# Two helices on a phage tail assembly protein: a walk through the mutations

Our target today is a phage tail assembly protein from *Acinetobacter*, or possibly one domain of it. Proteins of this family help build the tails of viruses that infect bacteria.

Target sequence: MEPTQEQIETTQTIANPNEKVIELETPIMIGGSQVTHVTVRKPSVPALSGVSLQEIYTTQVDALVKVLPKVTSPQLPAVVIAAMDPVDLAQLGGAVVYFLMPKSQRAVMDAQLSPA

The site is mostly helical. One stretch offers Tyr57, Thr58, Val61 and Leu64, with Thr59 and Gln60 in a loop. Another offers Pro86, Leu89, Ala90, Gly94 and Val97. A third runs from Met101 through Gln105, Val108 and Met109 to Leu113. So it is largely nonpolar, with polar groups scattered along it.

The binder is a 76-residue minibinder that meets this site with two helices, which I'll call helix 1 and helix 2.

Starting binder sequence: SDEMRRAKEELKELLRQLIRHAAANRERTERRRARVAERHGGTRRGRAEIRKADAAIAFLRAFRALRKRYLERVEQ

Predicted structure:
Amino acid sequence: MEPTQEQIETTQTIANPNEKVIELETPIMIGGSQVTHVTVRKPSVPALSGVSLQEIYTTQVDALVKVLPKVTSPQLPAVVIAAMDPVDLAQLGGAVVYFLMPKSQRAVMDAQLSPA
Amino acid sequence: SDEMRRAKEELKELLRQLIRHAAANRERTERRRARVAERHGGTRRGRAEIRKADAAIAFLRAFRALRKRYLERVEQ
Repeated sequence: MEPTQEQIETTQTIANPNEKVIELETPIMIGGSQVTHVTVRKPSVPALSGVSLQEIYTTQVDALVKVLPKVTSPQLPAVVIAAMDPVDLAQLGGAVVYFLMPKSQRAVMDAQLSPA
Repeated sequence: SDEMRRAKEELKELLRQLIRHAAANRERTERRRARVAERHGGTRRGRAEIRKADAAIAFLRAFRALRKRYLERVEQ
């Protein structure tokens, strides 16, 4: 059953509040395919296993890097993370921090820091 | 509104904390890197630790710079 034009348009205009798409400054290769965009999902409780919120908020690099493979699409292997552009990793880590903020603080970031 | 104003102040404080922690973590990592390079830089394990430290330093600099830019925009 094919979706109607109305269903397609509604789906295309609805932003997913539990995902954030990051455009990479430096495209990467995963499985022989070039990747230019990485989606970061809101971390689930299992994705945070072995990592404390305090480690994330105190900017412990090892903690942020442990979470990224569990919350990225495409999934980022450790060897790719080790070679990525530091600016791209900083944006991905920032997305993790963003999803761990209270809703009211996320709303301020969305209003003040989103591209026009 | 008072709710939005309070959330903005809390976000600014969180951003300041992230900036401070990233700078402190970078400095600690730089000191550890220097010690490893001096004492163990000729070993396979020491070189691996140096590469890890260099990656962490680069990440922390970029992370801090982005948070600092966000703080400046929120303060405007």

Every structure and every verdict on binding here comes out of a computer prediction; nothing was measured. Each variant is compared with the reference, meaning the best design so far, and a mutation is carried forward only when its variant is predicted to beat that reference.

## 1. A22L/F63M

We begin with two mutations, one per helix. Ala22, on helix 1, just grazes the target's Thr59. Phe63, on helix 2, lies against Thr59 and Val97. Both become longer, flexible nonpolar side chains.

Assessed as a pair, A22L/F63M gives a binder predicted to underperform the reference by a wide margin, so the reference stands. The model finds no placement it trusts, which leaves no contacts to interpret. Nor can this pair tell us which mutation matters.

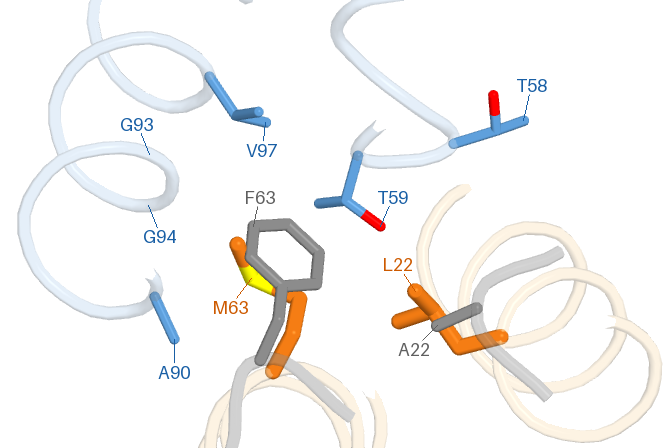
Close-up of A22L and F63M, with the old side chains in gray, the new ones in orange, and target residues Thr58, Thr59, Ala90, Gly93, Gly94 and Val97 in blue. These views use one predicted model apiece and draw its polar contacts as dashes; a bond that most other predictions lack is treated as absent in the text.

## 2. F59D

Phe59 sits on helix 2, and in the reference its ring is surrounded by the target's Val61, Leu64, Leu89 and Ala90. The mutation puts a short, negatively charged aspartate there.

Versus the reference, F59D is predicted to bind much worse, and it is dropped. Again there is no reliable pose to read. The likely reason is simple: a charge is a poor substitute for an aromatic ring among nonpolar residues.

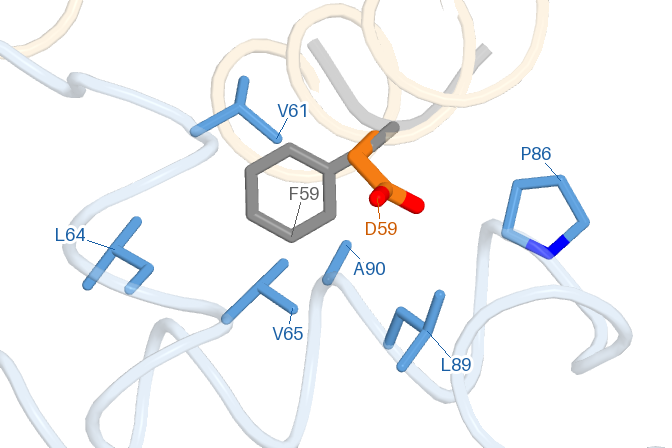
Close-up of F59D, laid onto the earlier design's pose, with target residues Val61, Leu64, Val65, Pro86, Leu89 and Ala90.

## 3. A22L

Here is one half of the first pair on its own. Ala22 is the small helix 1 residue that grazes Thr59, and leucine adds bulk without changing its nonpolar character.

I'd call A22L a clear loser for binding the target, at least as predicted: the drop is large. The reference keeps Ala22. The model can't place this variant with confidence either, but size is the obvious suspect, since leucine may need room that alanine doesn't. This also tells us that A22L alone is enough to spoil the prediction, while the effect of F63M remains unknown.

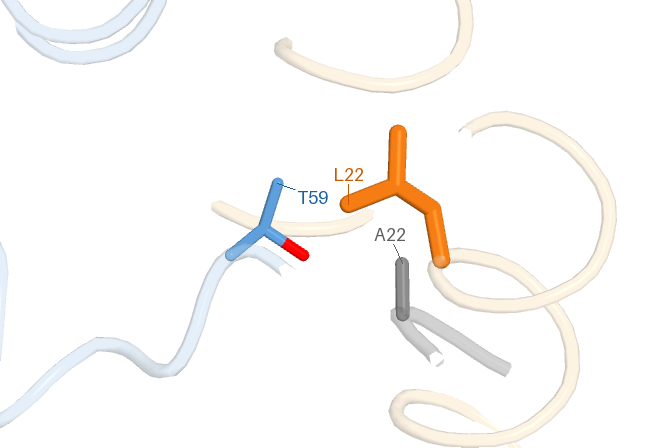
Close-up of A22L beside target residue Thr59.

## 4. F63W

Back to Phe63 on helix 2, which touches Thr59 and Val97. This time the replacement is tryptophan, still aromatic but larger.

With F63W applied, binding to the target is presumably reduced, by a plain rather than a drastic amount, and Phe63 stays. Yet Trp63 reaches more of the target: Thr59 and Val97 as before, plus Ala90, Gly93 and Gly94. Ala62 also gains Pro86, while Leu60 loses Val61. Perhaps the bigger ring is awkward to accommodate, but the contacts alone don't explain the result.

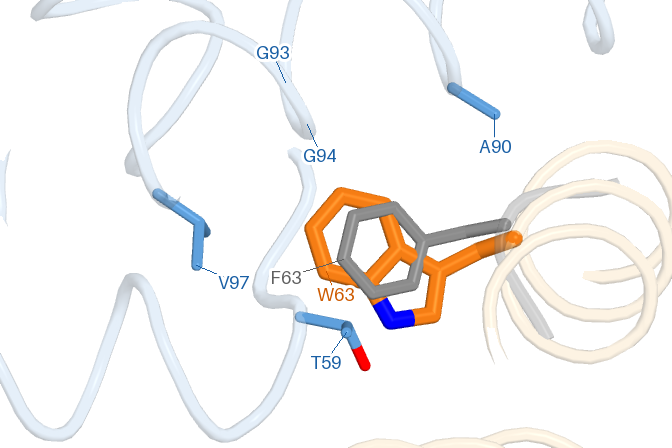
Close-up of F63W with target residues Thr59, Ala90, Gly93, Gly94 and Val97.

## 5. L18A/H21N

Both mutations are on helix 1. Leu18 rests against the target's Tyr57, and His21 against Thr58. Leucine is cut back to alanine, and histidine becomes asparagine.

If L18A/H21N is engineered into this binder, the target is predicted to find it a looser partner, so neither mutation is kept. Ala18 has no lasting contact with the target, whereas Asn21 still sits against Thr58. Elsewhere, Phe63 loses Val97 and Ala62 picks up Pro86. The lost leucine packing is a reasonable explanation, though the pair doesn't prove it.

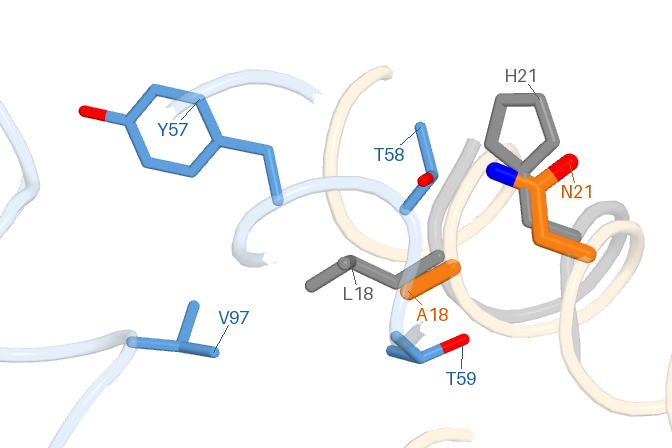
Close-up of L18A and H21N with target residues Tyr57, Thr58, Thr59 and Val97.

## 6. L11E/R73M

Leu11, on helix 1, nestles among Met101, Gln105, Val108 and Met109. Arg73, on helix 2, hydrogen-bonds through its side chain to the backbone of Gln112 and lies along Leu113. The variant places a negative charge at 11 and removes a positive one at 73.

For the binder in complex with the target, the L11E/R73M variant is predicted to be a strongly affinity-reducing change. The reference is unchanged. No dependable pose emerges. A charge facing the two methionines and the valine may well be costly, but losing Arg73 could contribute too.

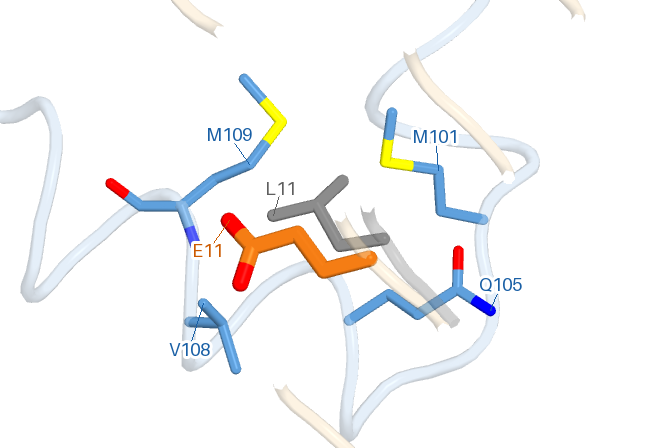
Close-up of L11E, laid onto the earlier design's pose, with target residues Met101, Gln105, Val108 and Met109.

## 7. A7Q/F63L

Ala7, near the start of helix 1, touches the target's Ser104. Phe63 on helix 2 still meets Thr59 and Val97. The variant has a longer, polar glutamine at 7 and a leucine without a ring at 63.

Assessed together, A7Q/F63L is predicted to underperform the reference badly, and both original residues stay. The model commits to no pose, so the contacts can't help us. Either mutation could be responsible.

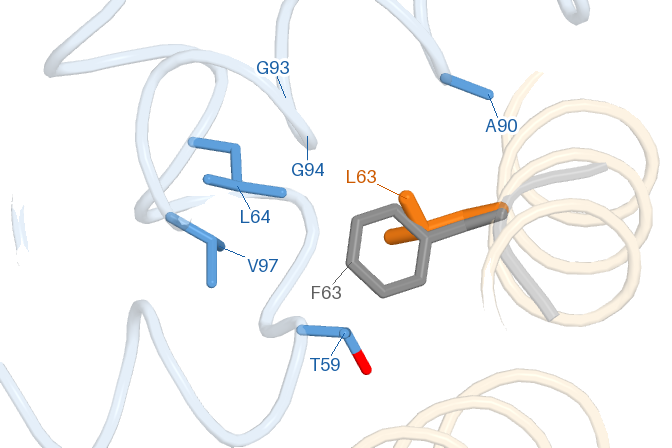
Close-up of F63L with target residues Thr59, Leu64, Ala90, Gly93, Gly94 and Val97.

## 8. R67Y

Arg67 is one helical turn beyond Phe63. Despite its length, it only brushes the target's Ala90 and Gly94. Tyrosine removes the charge and brings in an aromatic ring.

Versus the reference, R67Y is predicted to bind better. It is carried forward, so the reference now has Tyr67. The new side chain hydrogen-bonds to the backbone of Gly94 and lies against that glycine. There are losses as well: Phe63 gives up Val97 and Leu66 gives up Ala90, while Ala62 gains Pro86. A plausible reason is that a positive charge had little to offer beside alanine and glycine.

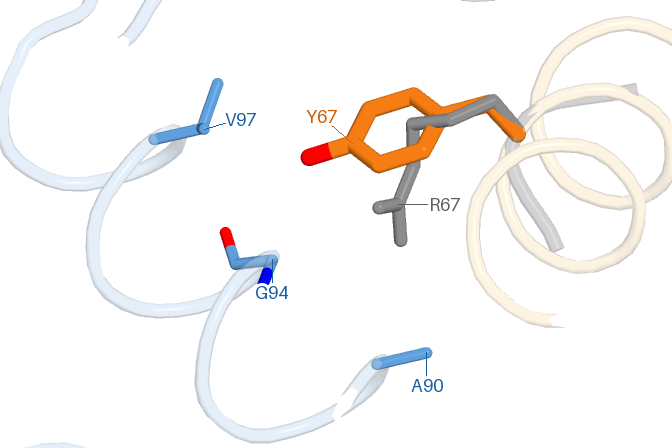
Close-up of R67Y with target residues Ala90, Gly94 and Val97.

## 9. L11F/V74A

We return to Leu11, still set among Met101, Gln105, Val108 and Met109, and now try phenylalanine. Alongside it, Val74 near the end of helix 2, which rests on Gln112, is trimmed to alanine.

I'd call L11F/V74A a decided loser for binding the target, going by the prediction, and the reference keeps both residues. Phe11 touches the same four target residues that Leu11 did. Ala74 merely skims Gln112, Ala7 loses Ser104, and Phe63 regains Val97. Those changes look too modest for so large a drop, so the contacts leave it unexplained.

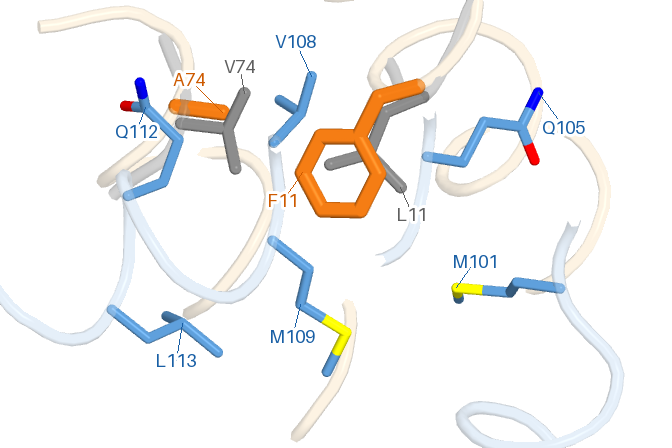
Close-up of L11F and V74A with target residues Met101, Gln105, Val108, Met109, Gln112 and Leu113.

## 10. N25A/A58N

Asn25, toward the end of helix 1, makes hydrogen bonds to the backbone of Thr58 and Thr59, and another to Thr59. Ala58, on helix 2, sits against Pro86. The variant removes the polar group at 25 and adds one at 58.

With N25A/A58N applied, binding to the target is presumably much reduced, and the reference stays put. Ala25 has no steady contact, Asn58 still meets Pro86, and Tyr67 loses its hydrogen bond to Gly94. The missing hydrogen bonds at 25 are the natural suspect, because alanine's side chain cannot form any, but A58N is not cleared.

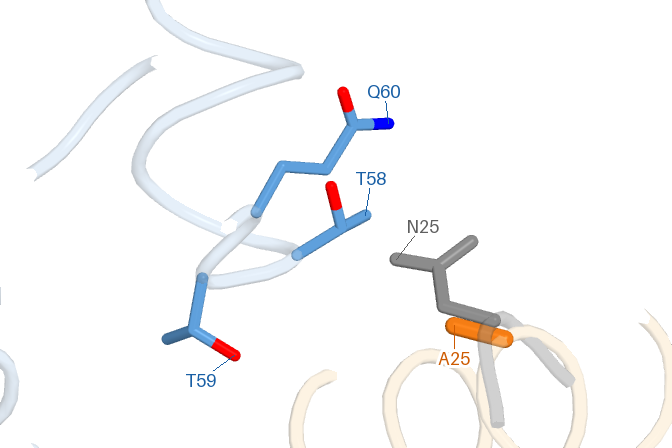
Close-up of N25A with target residues Thr58, Thr59 and Gln60.

## 11. R20Y

Arg20 is on helix 1, but it has no steady contact with the target. Tyrosine replaces its charge with a ring.

If R20Y is engineered into this binder, the target is predicted to find it an essentially unchanged partner. With no gain, the reference keeps Arg20. Tyr20 doesn't settle on the target either, though the backbone of neighboring His21 picks up a hydrogen bond to Thr59. A position away from the interface probably has little influence on it.

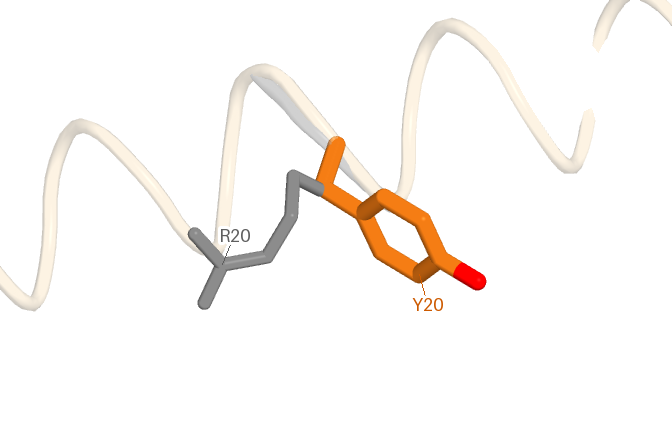
Close-up of R20Y, where no target residue is close enough to be drawn.

## 12. L11N

Leu11 once more, with its four neighbors Met101, Gln105, Val108 and Met109. Asparagine is of similar size, but polar.

For the binder in complex with the target, the L11N variant is predicted to be an affinity-neutral change, and it isn't carried forward. Asn11 keeps Val108 and Met109, loses Met101, and hydrogen-bonds with Gln105, as does the backbone at position 11. Leu14 gains Gln105 and Leu15 gains Met109, while Ala7 and Lys8 lose Ser104 and Val108. Polar contact with Gln105 may offset the lost nonpolar packing.

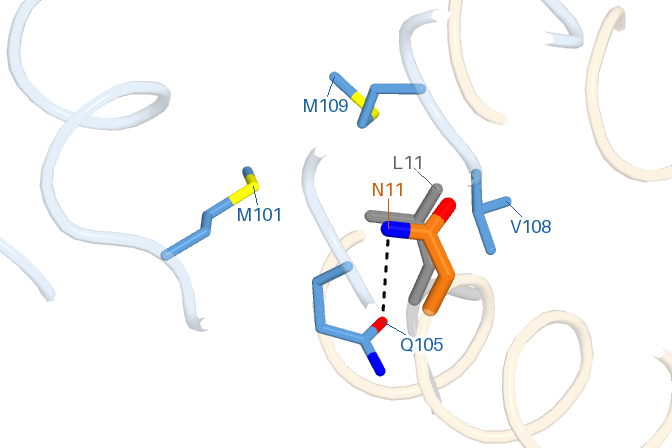
Close-up of L11N with target residues Met101, Gln105, Val108 and Met109.

## 13. N25S/L60G

Asn25 still holds Thr58 and Thr59 through hydrogen bonds. On helix 2, Leu60 rests against Val61. The mutations shorten the first side chain and delete the second.

Assessed in the model, N25S/L60G underperforms the reference by a plain margin, so both positions revert. Ser25 only skims Thr58 and Gln60, and Gly60 has no steady target contact. Both losses point the same way, and we can't divide the blame.

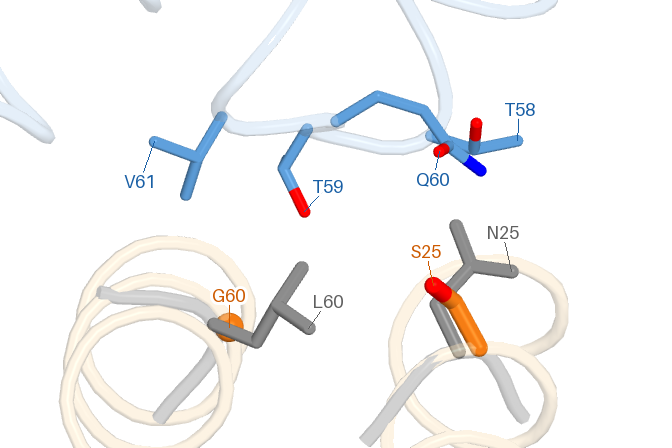
Close-up of N25S and L60G with target residues Thr58, Thr59, Gln60 and Val61.

## 14. L60E/L66F

Both mutations are on helix 2. Leu60 lies on Val61, and Leu66 lightly touches Ala90 and Gln91. The variant has a negatively charged glutamate at 60 and a bulkier aromatic at 66.

Versus the reference, L60E/L66F is predicted to bind far worse, and neither mutation survives. Glu60 hydrogen-bonds to Thr59, Phe66 lies against Gly94, and Arg73 gains Gln112, while Ala62 loses Pro86. New contacts evidently don't guarantee a better prediction. Swapping leucine for a charge beside Val61 may be part of the cost.

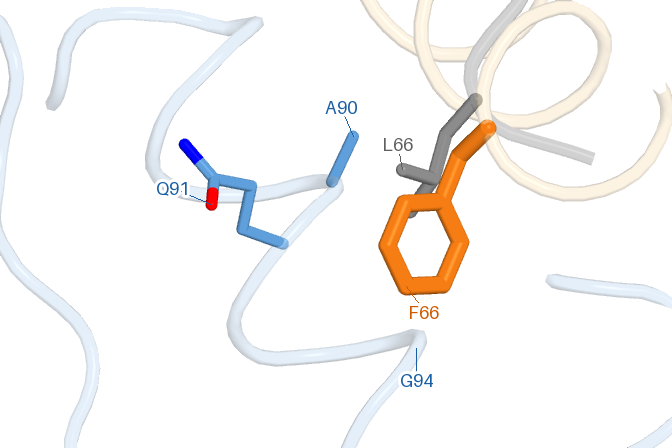
Close-up of L66F with target residues Ala90, Gln91 and Gly94.

## 15. L11S

At Leu11, among the same four target residues, we now try serine, which is both polar and small.

I'd call L11S a loser for binding the target, as predicted, by a plain margin; leucine remains. Ser11 reaches only Val108. Leu15 gains Met109, but Lys8 loses Val108 and Ala62 loses Pro86. Serine is probably too small to replace leucine's packing, and unlike Asn11 it shows no hydrogen bond to Gln105.

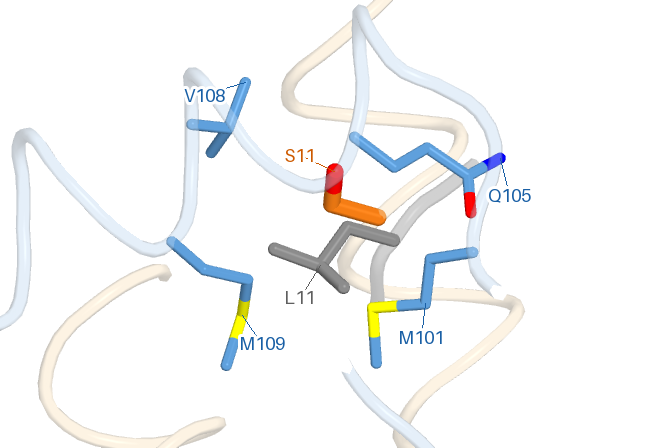
Close-up of L11S with target residues Met101, Gln105, Val108 and Met109.

## 16. A7G/L66I

Ala7 touches Ser104 from helix 1, and Leu66 grazes Ala90 and Gln91 from helix 2. Glycine removes the small side chain at 7, and isoleucine changes the shape at 66.

With A7G/L66I applied, binding to the target is presumably reduced, and heavily. The reference keeps Ala7 and Leu66. Gly7 skims Gln105 and Val108, Ala62 loses Pro86, and Ile66 actually sits more firmly on Ala90 and Gln91 than leucine did. The contacts don't account for the size of the drop.

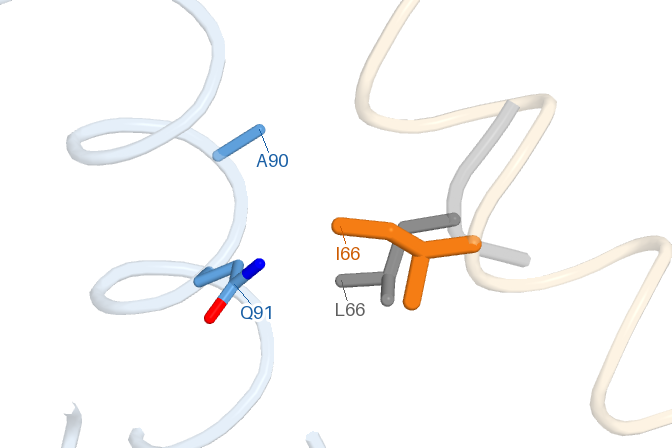
Close-up of L66I with target residues Ala90 and Gln91.

## 17. M4E/H21N

Met4, at the start of helix 1, grazes Val108. His21, farther along, rests on Thr58. The variant puts a negative charge at 4 and brings back the asparagine we met earlier at 21.

If M4E/H21N is engineered into this binder, the target is predicted to find it much the same partner. The reference is retained. Glu4 grazes Val108 just as methionine did. Asn21 keeps Thr58 and hydrogen-bonds to the backbone of Tyr57, while Asn25 loses one of its bonds to Thr59. Since H21N is tolerated here, L18A looks the likelier culprit in the earlier pair.

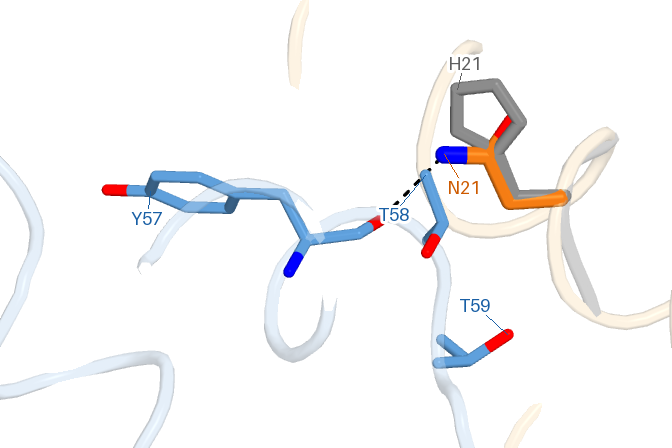
Close-up of H21N with target residues Tyr57, Thr58 and Thr59.

## 18. A7G/Y67V

Ala7 again touches Ser104. Tyr67 hydrogen-bonds to the backbone of Gly94 and lies against it. Glycine goes in at 7, and valine, smaller and nonpolar, at 67.

For the binder in complex with the target, the A7G/Y67V variant is predicted to be an affinity-enhancing change. Both mutations are carried forward. Curiously, Val67 has no steady target contact, and Gly7 only skims Ser104, Gln105 and Val108. Leu14 gains Tyr57 and Leu18 loses Val97. The contacts don't explain the gain, and we can't say which mutation supplies it.

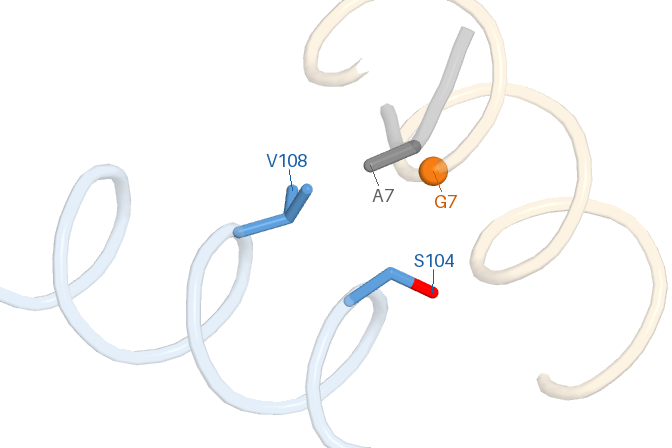
Close-up of A7G with target residues Ser104 and Val108.

## 19. Y70L

Tyr70, on helix 2, lies against Met109 and Leu113. Leucine keeps the nonpolar character but loses the ring and its hydroxyl.

Assessed against the updated reference, Y70L is predicted to underperform it plainly, so Tyr70 stays. Leu70 holds on to Met109 but not Leu113, while Glu10 gains a hydrogen bond to Ser104. The smaller side chain probably covers less of this nonpolar patch.

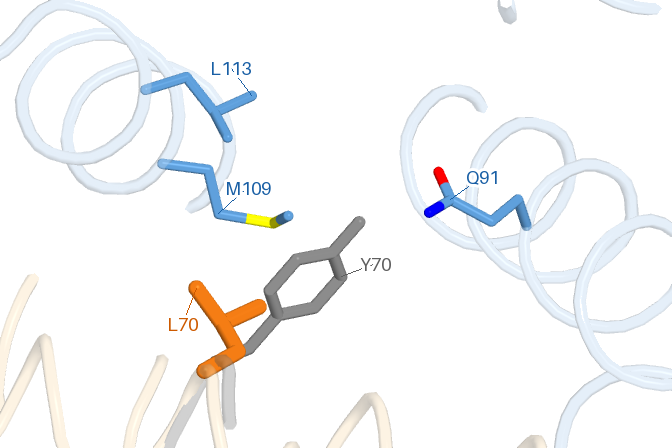
Close-up of Y70L with target residues Gln91, Met109 and Leu113.

## The best design

The overall best is therefore the A7G/Y67V variant. Relative to the starting binder it carries A7G and R67V, and it is predicted to bind far better, with a confidently modelled interface.

Best binder sequence: SDEMRRGKEELKELLRQLIRHAAANRERTERRRARVAERHGGTRRGRAEIRKADAAIAFLRAFRALVKRYLERVEQ

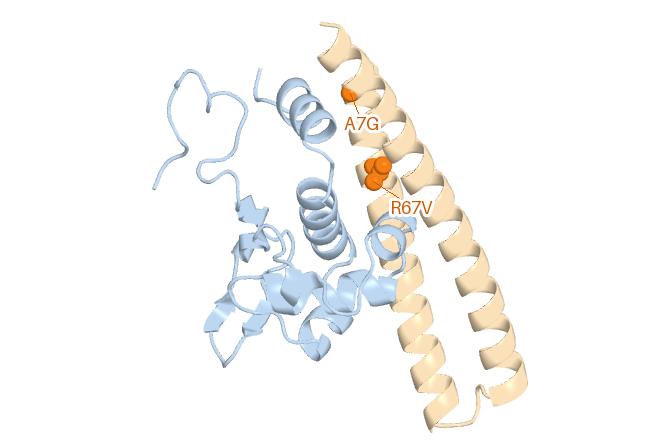
The whole final complex, with the target in pale blue, the binder in pale orange, and the side chains that differ from the start shown as orange spheres.

## What this target wants from a binder

The predictions favor a nonpolar core on helix 2. Phe59 belongs among Val61, Leu64, Leu89 and Ala90, and aspartate there is heavily penalized. Keep Phe63 too: tryptophan alone is worse, and methionine and leucine failed in pairs. Tyr70 does better than leucine against Met109 and Leu113. Leu60 and Leu66 are best left alone, though their replacements were only tested alongside other mutations.

On helix 1, position 11 wants a side chain that fills space near Met101, Val108 and Met109. Leucine serves well, asparagine matches it, and serine falls short. Glutamate and phenylalanine failed in company, so their own effects are unsettled. Leu18 probably matters for Tyr57. Asn25 looks valuable for its hydrogen bonds to Thr58 and Thr59, although both its replacements came with a second mutation.

Keep position 22 small, since leucine alone is strongly disfavored. At 67, avoid arginine: tyrosine is better, and valine, together with A7G, better still. Glycine at 7 is acceptable in that setting. Positions 20 and 21 seem forgiving.

Finally, don't judge a variant by its contacts alone. Several gained contacts and were still predicted to bind worse, and the best design gave up a hydrogen bond along the way.